# Binder variants against large ribosomal subunit protein uL14c

Target sequence: MIQPQTHLNVADNSGARELMCIRIIGASNRRYANIGDIVVAVIKEAIPNNNMTLERSEVIRAVIVRTRKELKRDNGMIIQYDDNAAVIIDQKRNPIGTRIFGAIAEELRDLNFTKIVSLAPDVL

Starting binder: DAEARAVERLLREFARTRRTPVMELAPERQDLAGVRRTKRAYRRLRRLLARLGGSEVMIRVPPERREHQ

Predicted structure:
């Protein structure tokens, strides 16, 4: 379950490596974030990146692209990722990085994250 | 082939335990070809599983962490 204080892996090449969720952006006070939800998070670890200037303690927005919570689909497929991961986005919901690492959830396509989906090597 | 043997093993385990079969997409197989093979195995397993009264298959996706060395 992804909630405030949950740590997230970063699935892009933005320079950030680890985030901590602060709060979930949404219309109803939801306790948990799911695939496609946008969270406000703080950067807990970052690496040098000549193209990006993300730093530890910086507050950013990110979209959840993998979750350890089971995703049950109508076709009988149950997807479970072994990590919680997010992609850092700008105000227009566009990724700030240029590459996505690892598989991401197919539901992101239906939720209009088409630019993120186009950058992903695999969509499940 | 190896895919057929893996599916057969999972069906046998389901018949004995009635637990939802679990497939894993290994980190080194998280590319287009590996996802396609996994989806193909899933479809075969689901068809055969239905004959035994099963309806669900879990696919686990470990994180891609093969950047070290």
């Amino acid at each position: 379950m992804i909630q405030p204080q949950t740590h997230l892996n970063v699935a892009d090449n933005s320079g950030a490596r680890e985030l901590m969720c602060i709060r979930i952006i949404g219309a109803s006070n939801r306790r948990y974030a799911n695939i496609g939800d946008i969270v406000v998070a703080v950067i807990k670890e970052a690496i040098p990146n000549n193209n990006m200037t993300l730093e530890r303690s910086e507050v950013i927005r990110a979209v959840i692209v993998r979750t350890r919570k089971e995703l049950k689909r109508d076709n009988g497929m149950i997807i479970q990722y072994d990590d919680n991961a997010a992609v850092i986005i700008d105000q227009k919901r566009n990724p700030i990085g240029t590459r996505i690492f690892g598989a991401i959830a197919e539901e992101l396509r239906d939720l209009n994250f088409t630019k993120i989906v186009s950058l992903a090597p695999d969509v499940l | 082939d190896a895919e057929a043997r893996a599916v057969e093993r999972l069906l046998r385990e389901f018949a004995r335990t009635r637990r939802t079969p679990v497939m894993e997409l290994a980190p080194e197989r998280q590319d287009l070809a590996g996802v396609r093979r996994t989806k193909r195995a899933y479809r075969r397993l689901r068809r055969l599983l239905a004959r035994l009264g099963g309806s669900e298959v879990m696919i686990r996706v470990p994180p891609e962490r093969r950047e070290h060395q």

Every structure and every verdict on binding here comes from computation, and none has been measured in an experiment.

## M58E

Met58, in the binder's second strand, rests against target Glu70 and Ile78. What happens when it becomes glutamate?

The change is predicted to impair binding, and the model cannot place this variant on the target with confidence. A negative charge probably sits badly between an acidic neighbour and a hydrophobic one. The starting binder remains the reference, the best design so far, from which each variant is made and against which it is judged.

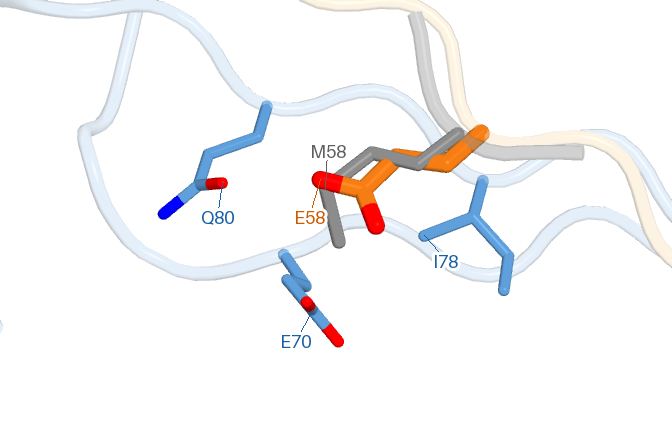
M58E beside target Glu70, Ile78 and Gln80, with the old side chain in gray, the new one in orange and the target's residues in blue. Only one of the repeated predictions is pictured each time, with dashes for its possible hydrogen bonds; some don't hold up in repeat predictions, and the text doesn't count them.

## M58I

How does isoleucine fare in place of the same methionine, next to target Glu70 and Ile78?

Predicted binding is about the same, so the reference keeps Met58. Isoleucine still covers target Ile78 but no longer reaches Glu70, and binder Glu24 is no longer close to the like charge of target Asp82. Together with M58E, this suggests that hydrophobic contact with Ile78 is what counts here.

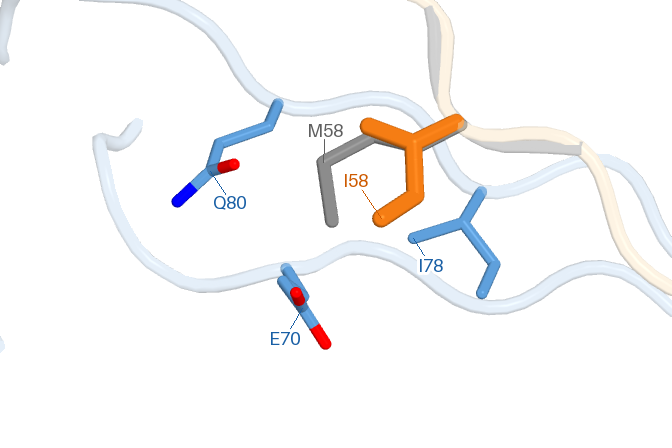
M58I with target Glu70, Ile78 and Gln80.

## Y42A

Tyr42, in the binder's second helix, lies against target Met77 and hydrogen-bonds to the backbone of Asn75 and Met77. What follows from trimming it to alanine?

By the model, this variant is more likely to bind, and it becomes the reference. Ala42 gives up the hydrogen bonds but still touches target Met77. Along the helix, binder Lys39, Arg43 and Arg46 gain contact with target Leu124, Met77 and Gly76 respectively, while binder Ile59 leaves Met77. The bulky ring may have kept the helix from settling against the target.

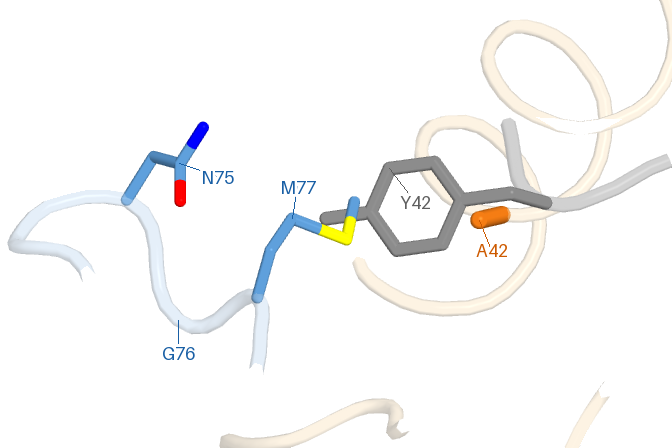
Y42A near target Asn75, Gly76 and Met77.

## E56R

Binder Glu56, in the loop before the second strand, leans on target Ile78. What does reversing its charge with arginine do?

It is predicted to impair binding severely, and Glu56 stays. No reliable complex emerges. The Ile78 contact alone does not explain so large an effect, though repulsion from nearby target Lys72 is one possibility.

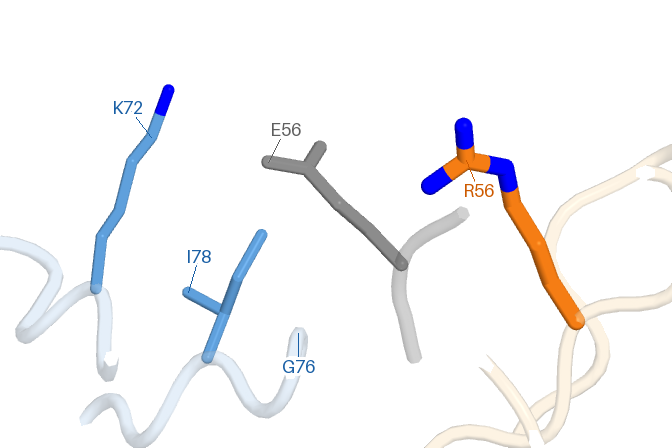
E56R laid onto the reference's pose, with target Lys72, Gly76 and Ile78.

## V61I

Val61, in the binder's second strand, pairs its backbone with target Gln80 and Asp82, while its side chain meets Tyr81 and Leu124. What if it grows to isoleucine?

The variant is about as likely to bind, by the model, and the reference stands. Ile61 keeps the side-chain contacts and the bond to target Gln80, but loses the bond to Asp82. Binder Val35 also parts from target Leu124. The site seems to accept a slightly larger hydrophobic residue without rewarding it.

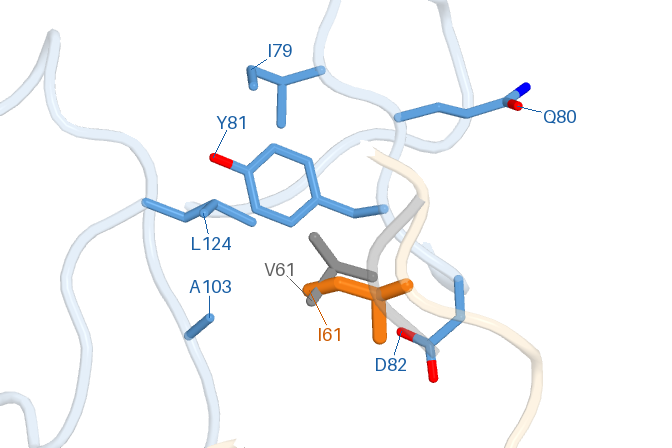
V61I among target Gln80, Tyr81, Asp82 and Leu124.

## I59T/V61R

Binder Ile59 makes backbone hydrogen bonds with target Ile78 and Gln80 and sits against Ile79. Binder Val61 continues that pairing and touches target Tyr81 and Leu124. How do threonine at 59 and arginine at 61 perform?

The pair leaves the binder far less likely to bind, by the model, and is not kept. Its placement on the target becomes uncertain. Both changes bring polar groups to a hydrophobic surface, which is a plausible cause, but their shares cannot be separated.

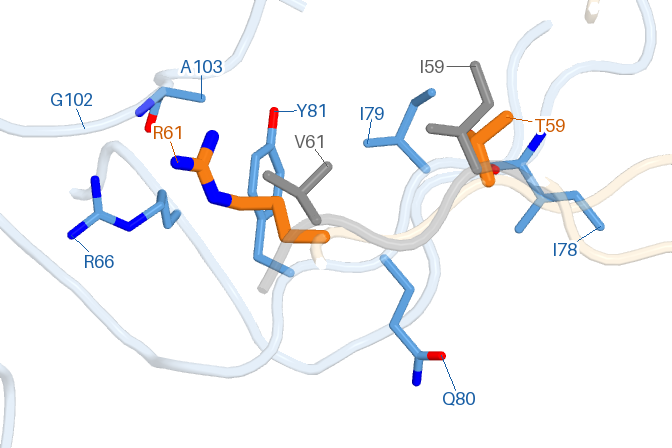
I59T/V61R laid onto the reference's pose, with target Ile78, Ile79, Gln80 and Tyr81.

## K39L/P62H

Lys39, in the binder's second helix, contacts target Leu124, and binder Pro62, just past the second strand, grazes target Asp82. What comes of leucine at 39 and histidine at 62?

Modelled binding hardly moves, and neither change is carried forward. Leu39 only brushes target Leu124, while His62 hydrogen-bonds to target Asp82. Binder Arg60 trades its salt bridge with Asp82 for a hydrogen bond to target Gln80. Binder Pro27 reaches target Asp122, but binder Val35 loses both Asp122 and Leu124. The gains and losses may simply cancel.

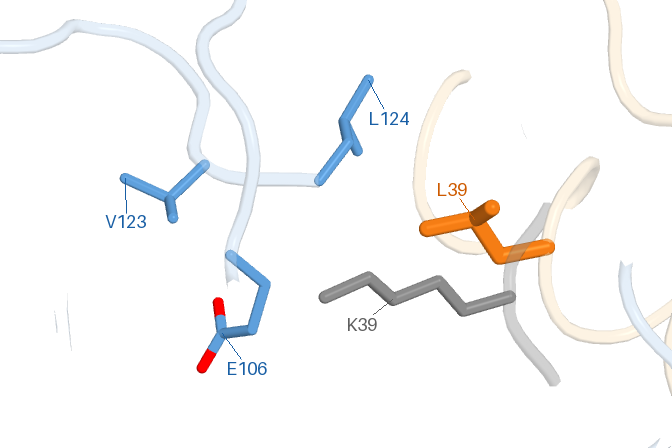
K39L with target Glu106, Val123 and Leu124.

## V57Y

Binder Val57, in the second strand, hydrogen-bonds through its backbone to target Gly76 and Ile78. What is the effect of a tyrosine here?

Tyrosine is predicted to impair binding, so valine is retained. The backbone bonds survive, the ring lies on target Gly76 and Met77, and binder Ile59 regains Met77. However, binder Ala42 and Arg43 lose Met77, and binder Arg46 loses Gly76. The ring appears to win its contacts by displacing the helix.

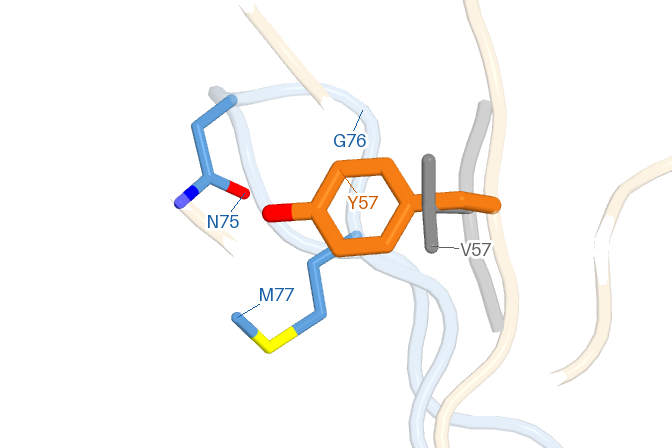
V57Y beside target Asn75, Gly76 and Met77.

## V61K

Suppose lysine alone replaces binder Val61, whose side chain nestles against target Tyr81 and Leu124. How does the design respond?

By the model, it is much less likely to bind, and the reference is unchanged. There is no trustworthy bound arrangement to inspect. Since isoleucine is tolerated, whereas lysine and the arginine-containing pair are not, the likely problem is burying a charge in a hydrophobic site.

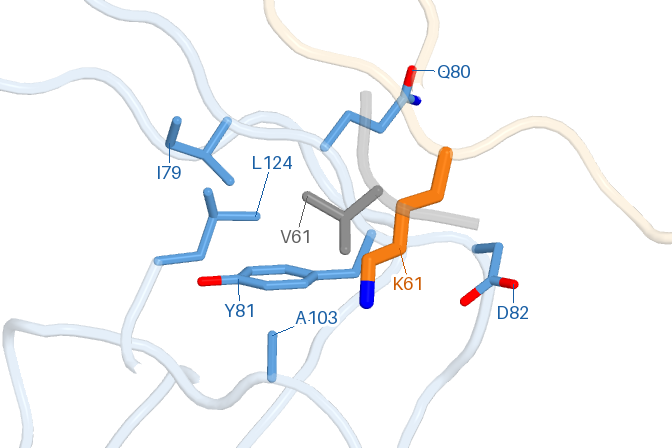
V61K among target Ile79, Tyr81, Ala103 and Leu124.

## R43K/E56K

Binder Arg43 reaches from the second helix to target Met77, and binder Glu56 touches target Ile78. What if both become lysine?

Together they are predicted to impair binding greatly, and both are dropped. The model finds no convincing way to seat the variant. R43K preserves charge, whereas E56K reverses it as E56R does, so position 56 is the likelier culprit, although this variant does not isolate it.

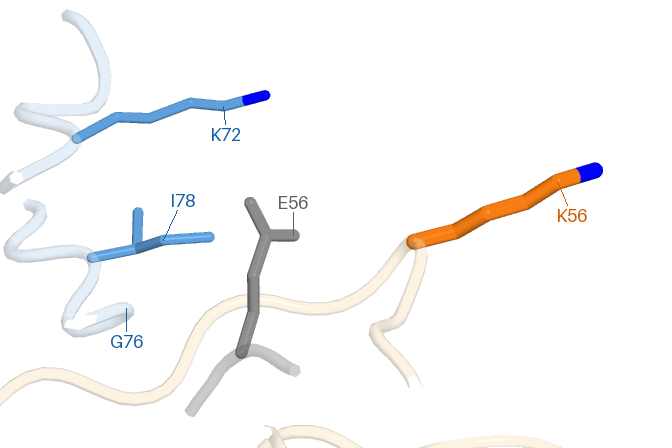
E56K laid onto the reference's pose, with target Lys72, Gly76 and Ile78.

## V57T

Threonine has nearly the shape of valine but carries a hydroxyl. What does it do in place of binder Val57, whose backbone pairs with target Gly76 and Ile78?

The variant is less likely to bind, by the model, and is set aside. The pairing holds, and binder Leu32, Ile59 and Pro63 gain contacts with target Asp122, Met77 and Asp83 respectively. Yet binder Arg43 and Arg46 both come away from Met77. As with tyrosine, the helix loses contact, which suggests that a small nonpolar residue best lets strand and helix share this patch.

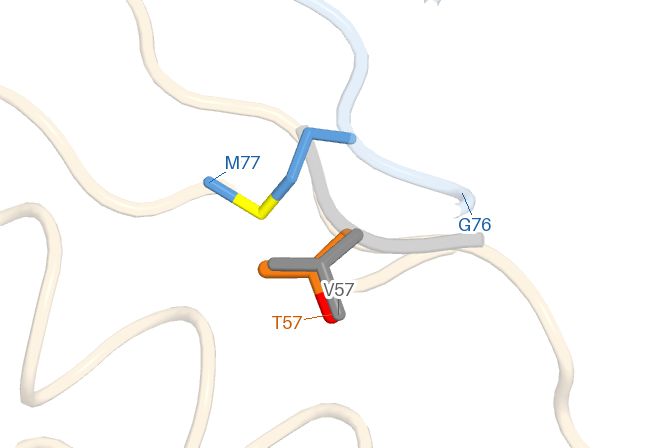
V57T next to target Gly76 and Met77.

## E64P

Glu64, in the binder's C-terminal loop, touches target Gly102 and hydrogen-bonds to its backbone. How does proline compare?

A large improvement in binding is predicted, and E64P joins Y42A in the reference. The hydrogen bond goes, but Pro64 fits against target Arg66, Phe101 and Gly102. Binder Pro63 gains contact with target Asp83, and binder Leu32 makes a backbone hydrogen bond to target Asp122. Proline probably stiffens the loop while offering a nonpolar ring to the phenylalanine.

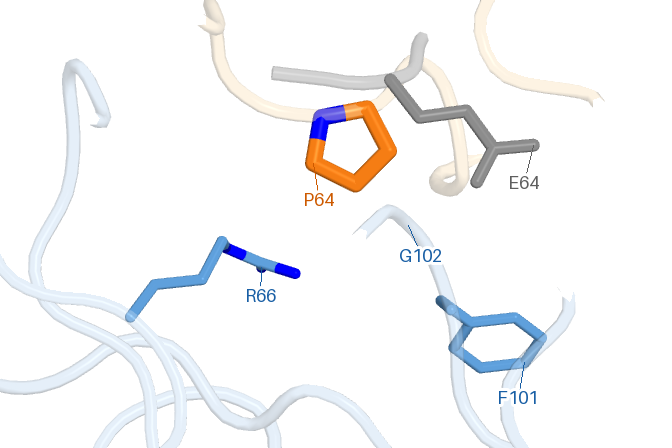
E64P with target Arg66, Phe101 and Gly102.

## I59Q/R66H

Binder Ile59 lies against target Ile79, while the binder's own Arg66, in the C-terminal loop, only skims target Asn9 and Arg17. What happens with glutamine at 59 and histidine at 66?

This combination is predicted to impair binding sharply and is not adopted. Gln59 keeps the backbone pairing and the Ile79 contact, and His66 just brushes target Phe101. Binder Val57 gains target Met77 as binder Arg43 loses it, binder Leu32 loses its bond to target Asp122, and binder Glu24 approaches the like charge of target Asp82. A polar group against Ile79 may be costly, as in I59T/V61R, but neither variant tests position 59 alone.

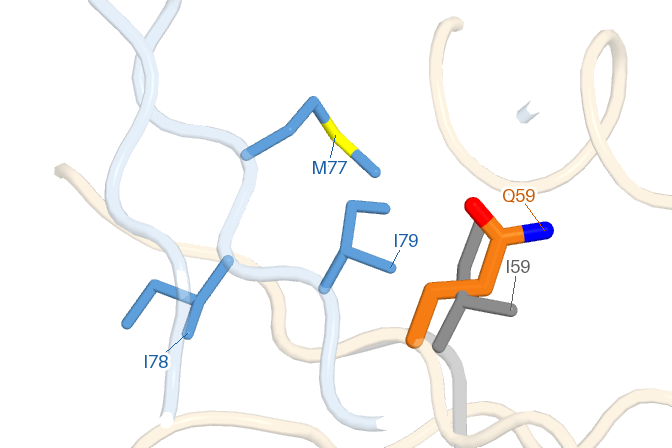
I59Q beside target Met77, Ile78 and Ile79.

## E56R/M58E

Binder Glu56 and Met58 both touch target Ile78, and Met58 also meets target Glu70. What results from combining arginine at 56 with glutamate at 58?

The design becomes far less likely to bind, by the model, so the reference holds. No dependable complex is predicted. Each change is unfavorable alone, and an acid at 58 apparently cannot stand in for the one removed from 56.

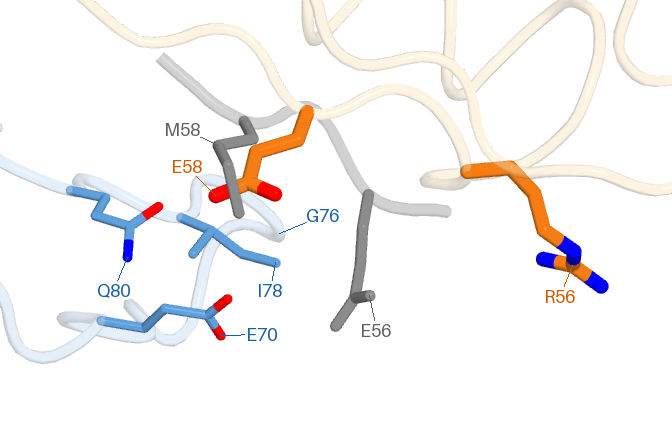
E56R/M58E laid onto the reference's pose, with target Glu70, Gly76, Ile78 and Gln80.

## L32R/R46M

In the binder's second helix, Leu32 makes a backbone hydrogen bond to target Asp122. Binder Arg46 lies along target Asn75, Gly76 and Met77 and bonds to the Asn75 backbone. What do arginine at 32 and methionine at 46 bring?

They are predicted to improve binding greatly, and both enter the reference. Arg32 now rests on target Pro121, and Met46 touches only target Gly76. Elsewhere, binder Gln30 meets target Gly102 and hydrogen-bonds to the Ala103 backbone, while binder Lys39 forms a salt bridge with target Asp122. Binder Val61 loses target Leu124. The benefit may come from a repositioned helix, and neither change can claim it alone.

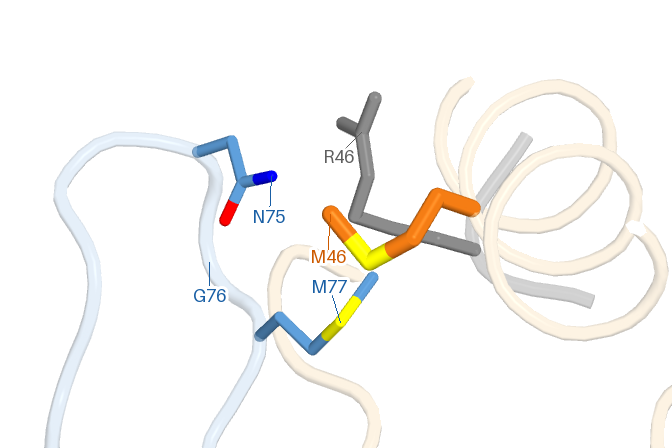
R46M near target Asn75, Gly76 and Met77.

## E67S

Binder Glu67, near the C terminus, forms a salt bridge with target Arg99 and touches Phe101. What does shortening it to serine do?

Predicted binding stays essentially level, and Glu67 remains. Ser67 keeps the Phe101 contact without the salt bridge, so that charge pair probably contributes little, as is common where water competes for the charges.

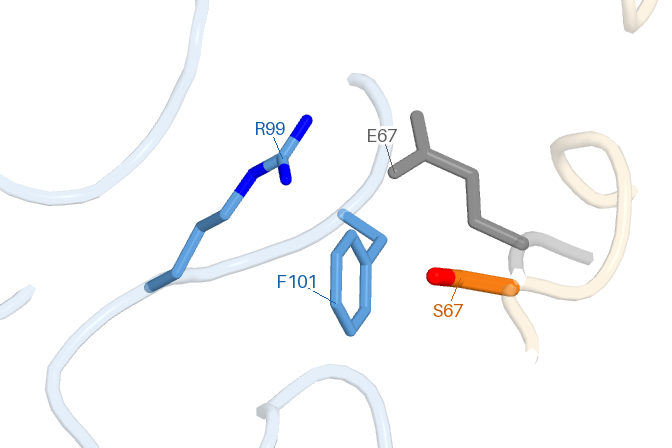
E67S with target Arg99 and Phe101.

## P62K

Binder Pro62 makes only glancing contact with target Asp82. How does a lysine fare opposite that acid?

By the model, this variant is much less likely to bind, and proline stays. Lys62 does form a salt bridge with Asp82, binder Leu25 and Val61 gain target Leu124, and binder Gln69 reaches target Ile47. But binder Gln30 loses target Gly102 and Ala103, and binder Lys39 loses its salt bridge to target Asp122. Histidine at 62 is tolerated alongside K39L in an earlier reference, so these distant losses may matter more than the removal of proline itself.

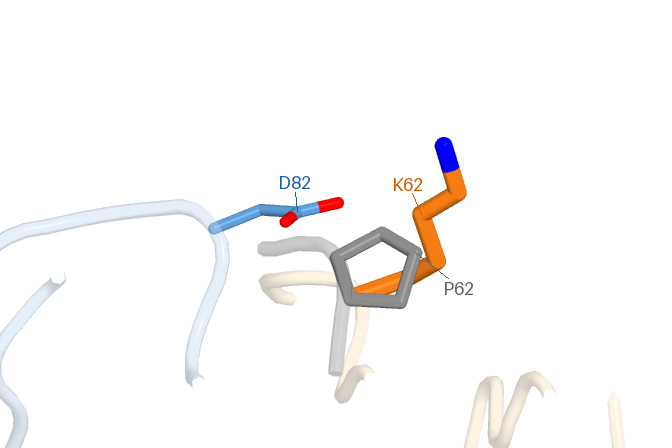
P62K beside target Asp82.

## K39R

Binder Lys39 now forms a salt bridge with target Asp122, hydrogen-bonds to the Val123 backbone and lies against Leu124. What if arginine takes its place?

The model rates the two about equally likely to bind, and the reference keeps lysine. Arg39 preserves the polar interactions but loses the Leu124 contact, suggesting that either long, positive side chain can serve.

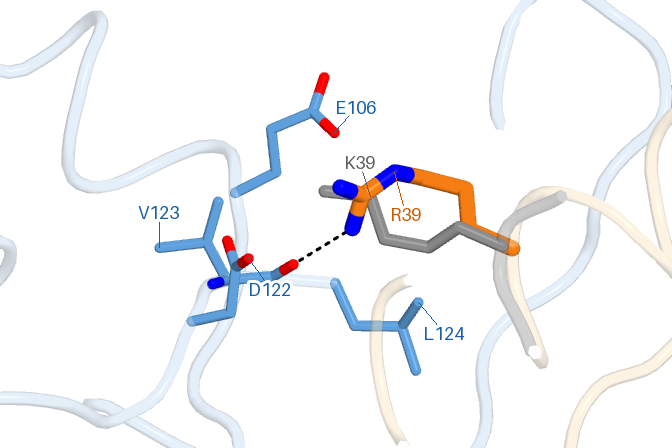
K39R with target Asp122, Val123 and Leu124.

## The design with L32R/Y42A/R46M/E64P

The best design overall is far more likely to bind than the start, by the model, and its interface is predicted with confidence.

Its sequence: DAEARAVERLLREFARTRRTPVMELAPERQDRAGVRRTKRAARRLMRLLARLGGSEVMIRVPPPRREHQ

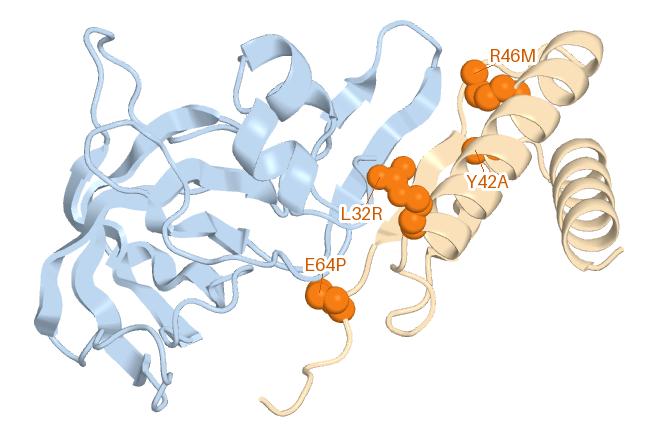
The whole final complex, with the target in pale blue, the binder in pale orange and the side chains that differ from the start as orange spheres.

## What this target wants from a binder

The predictions favor a binder strand that pairs, through the backbone of Val57, Ile59 and Val61, with the target stretch from Gly76 to Asp82. Its side chains do best when hydrophobic: valine at 57, methionine or isoleucine at 58 over target Ile78, probably isoleucine at 59 against target Ile79, and valine or isoleucine at 61 against target Tyr81.

On the binder's second helix, they favor a small residue at 42, the pair of Arg32 and Met46, and lysine or arginine at 39 facing target Asp122. In the binder's loops, they favor Pro64 against target Arg66, Phe101 and Gly102, with Glu56 retained and Gln30 in reach of target Gly102 and Ala103.

They argue against positive charge at binder positions 56 and 61, glutamate at 58, a bulky or polar residue at 57, and lysine at 62. An added contact or salt bridge is no guarantee of better predicted binding, especially when the helix loses contacts of its own in exchange.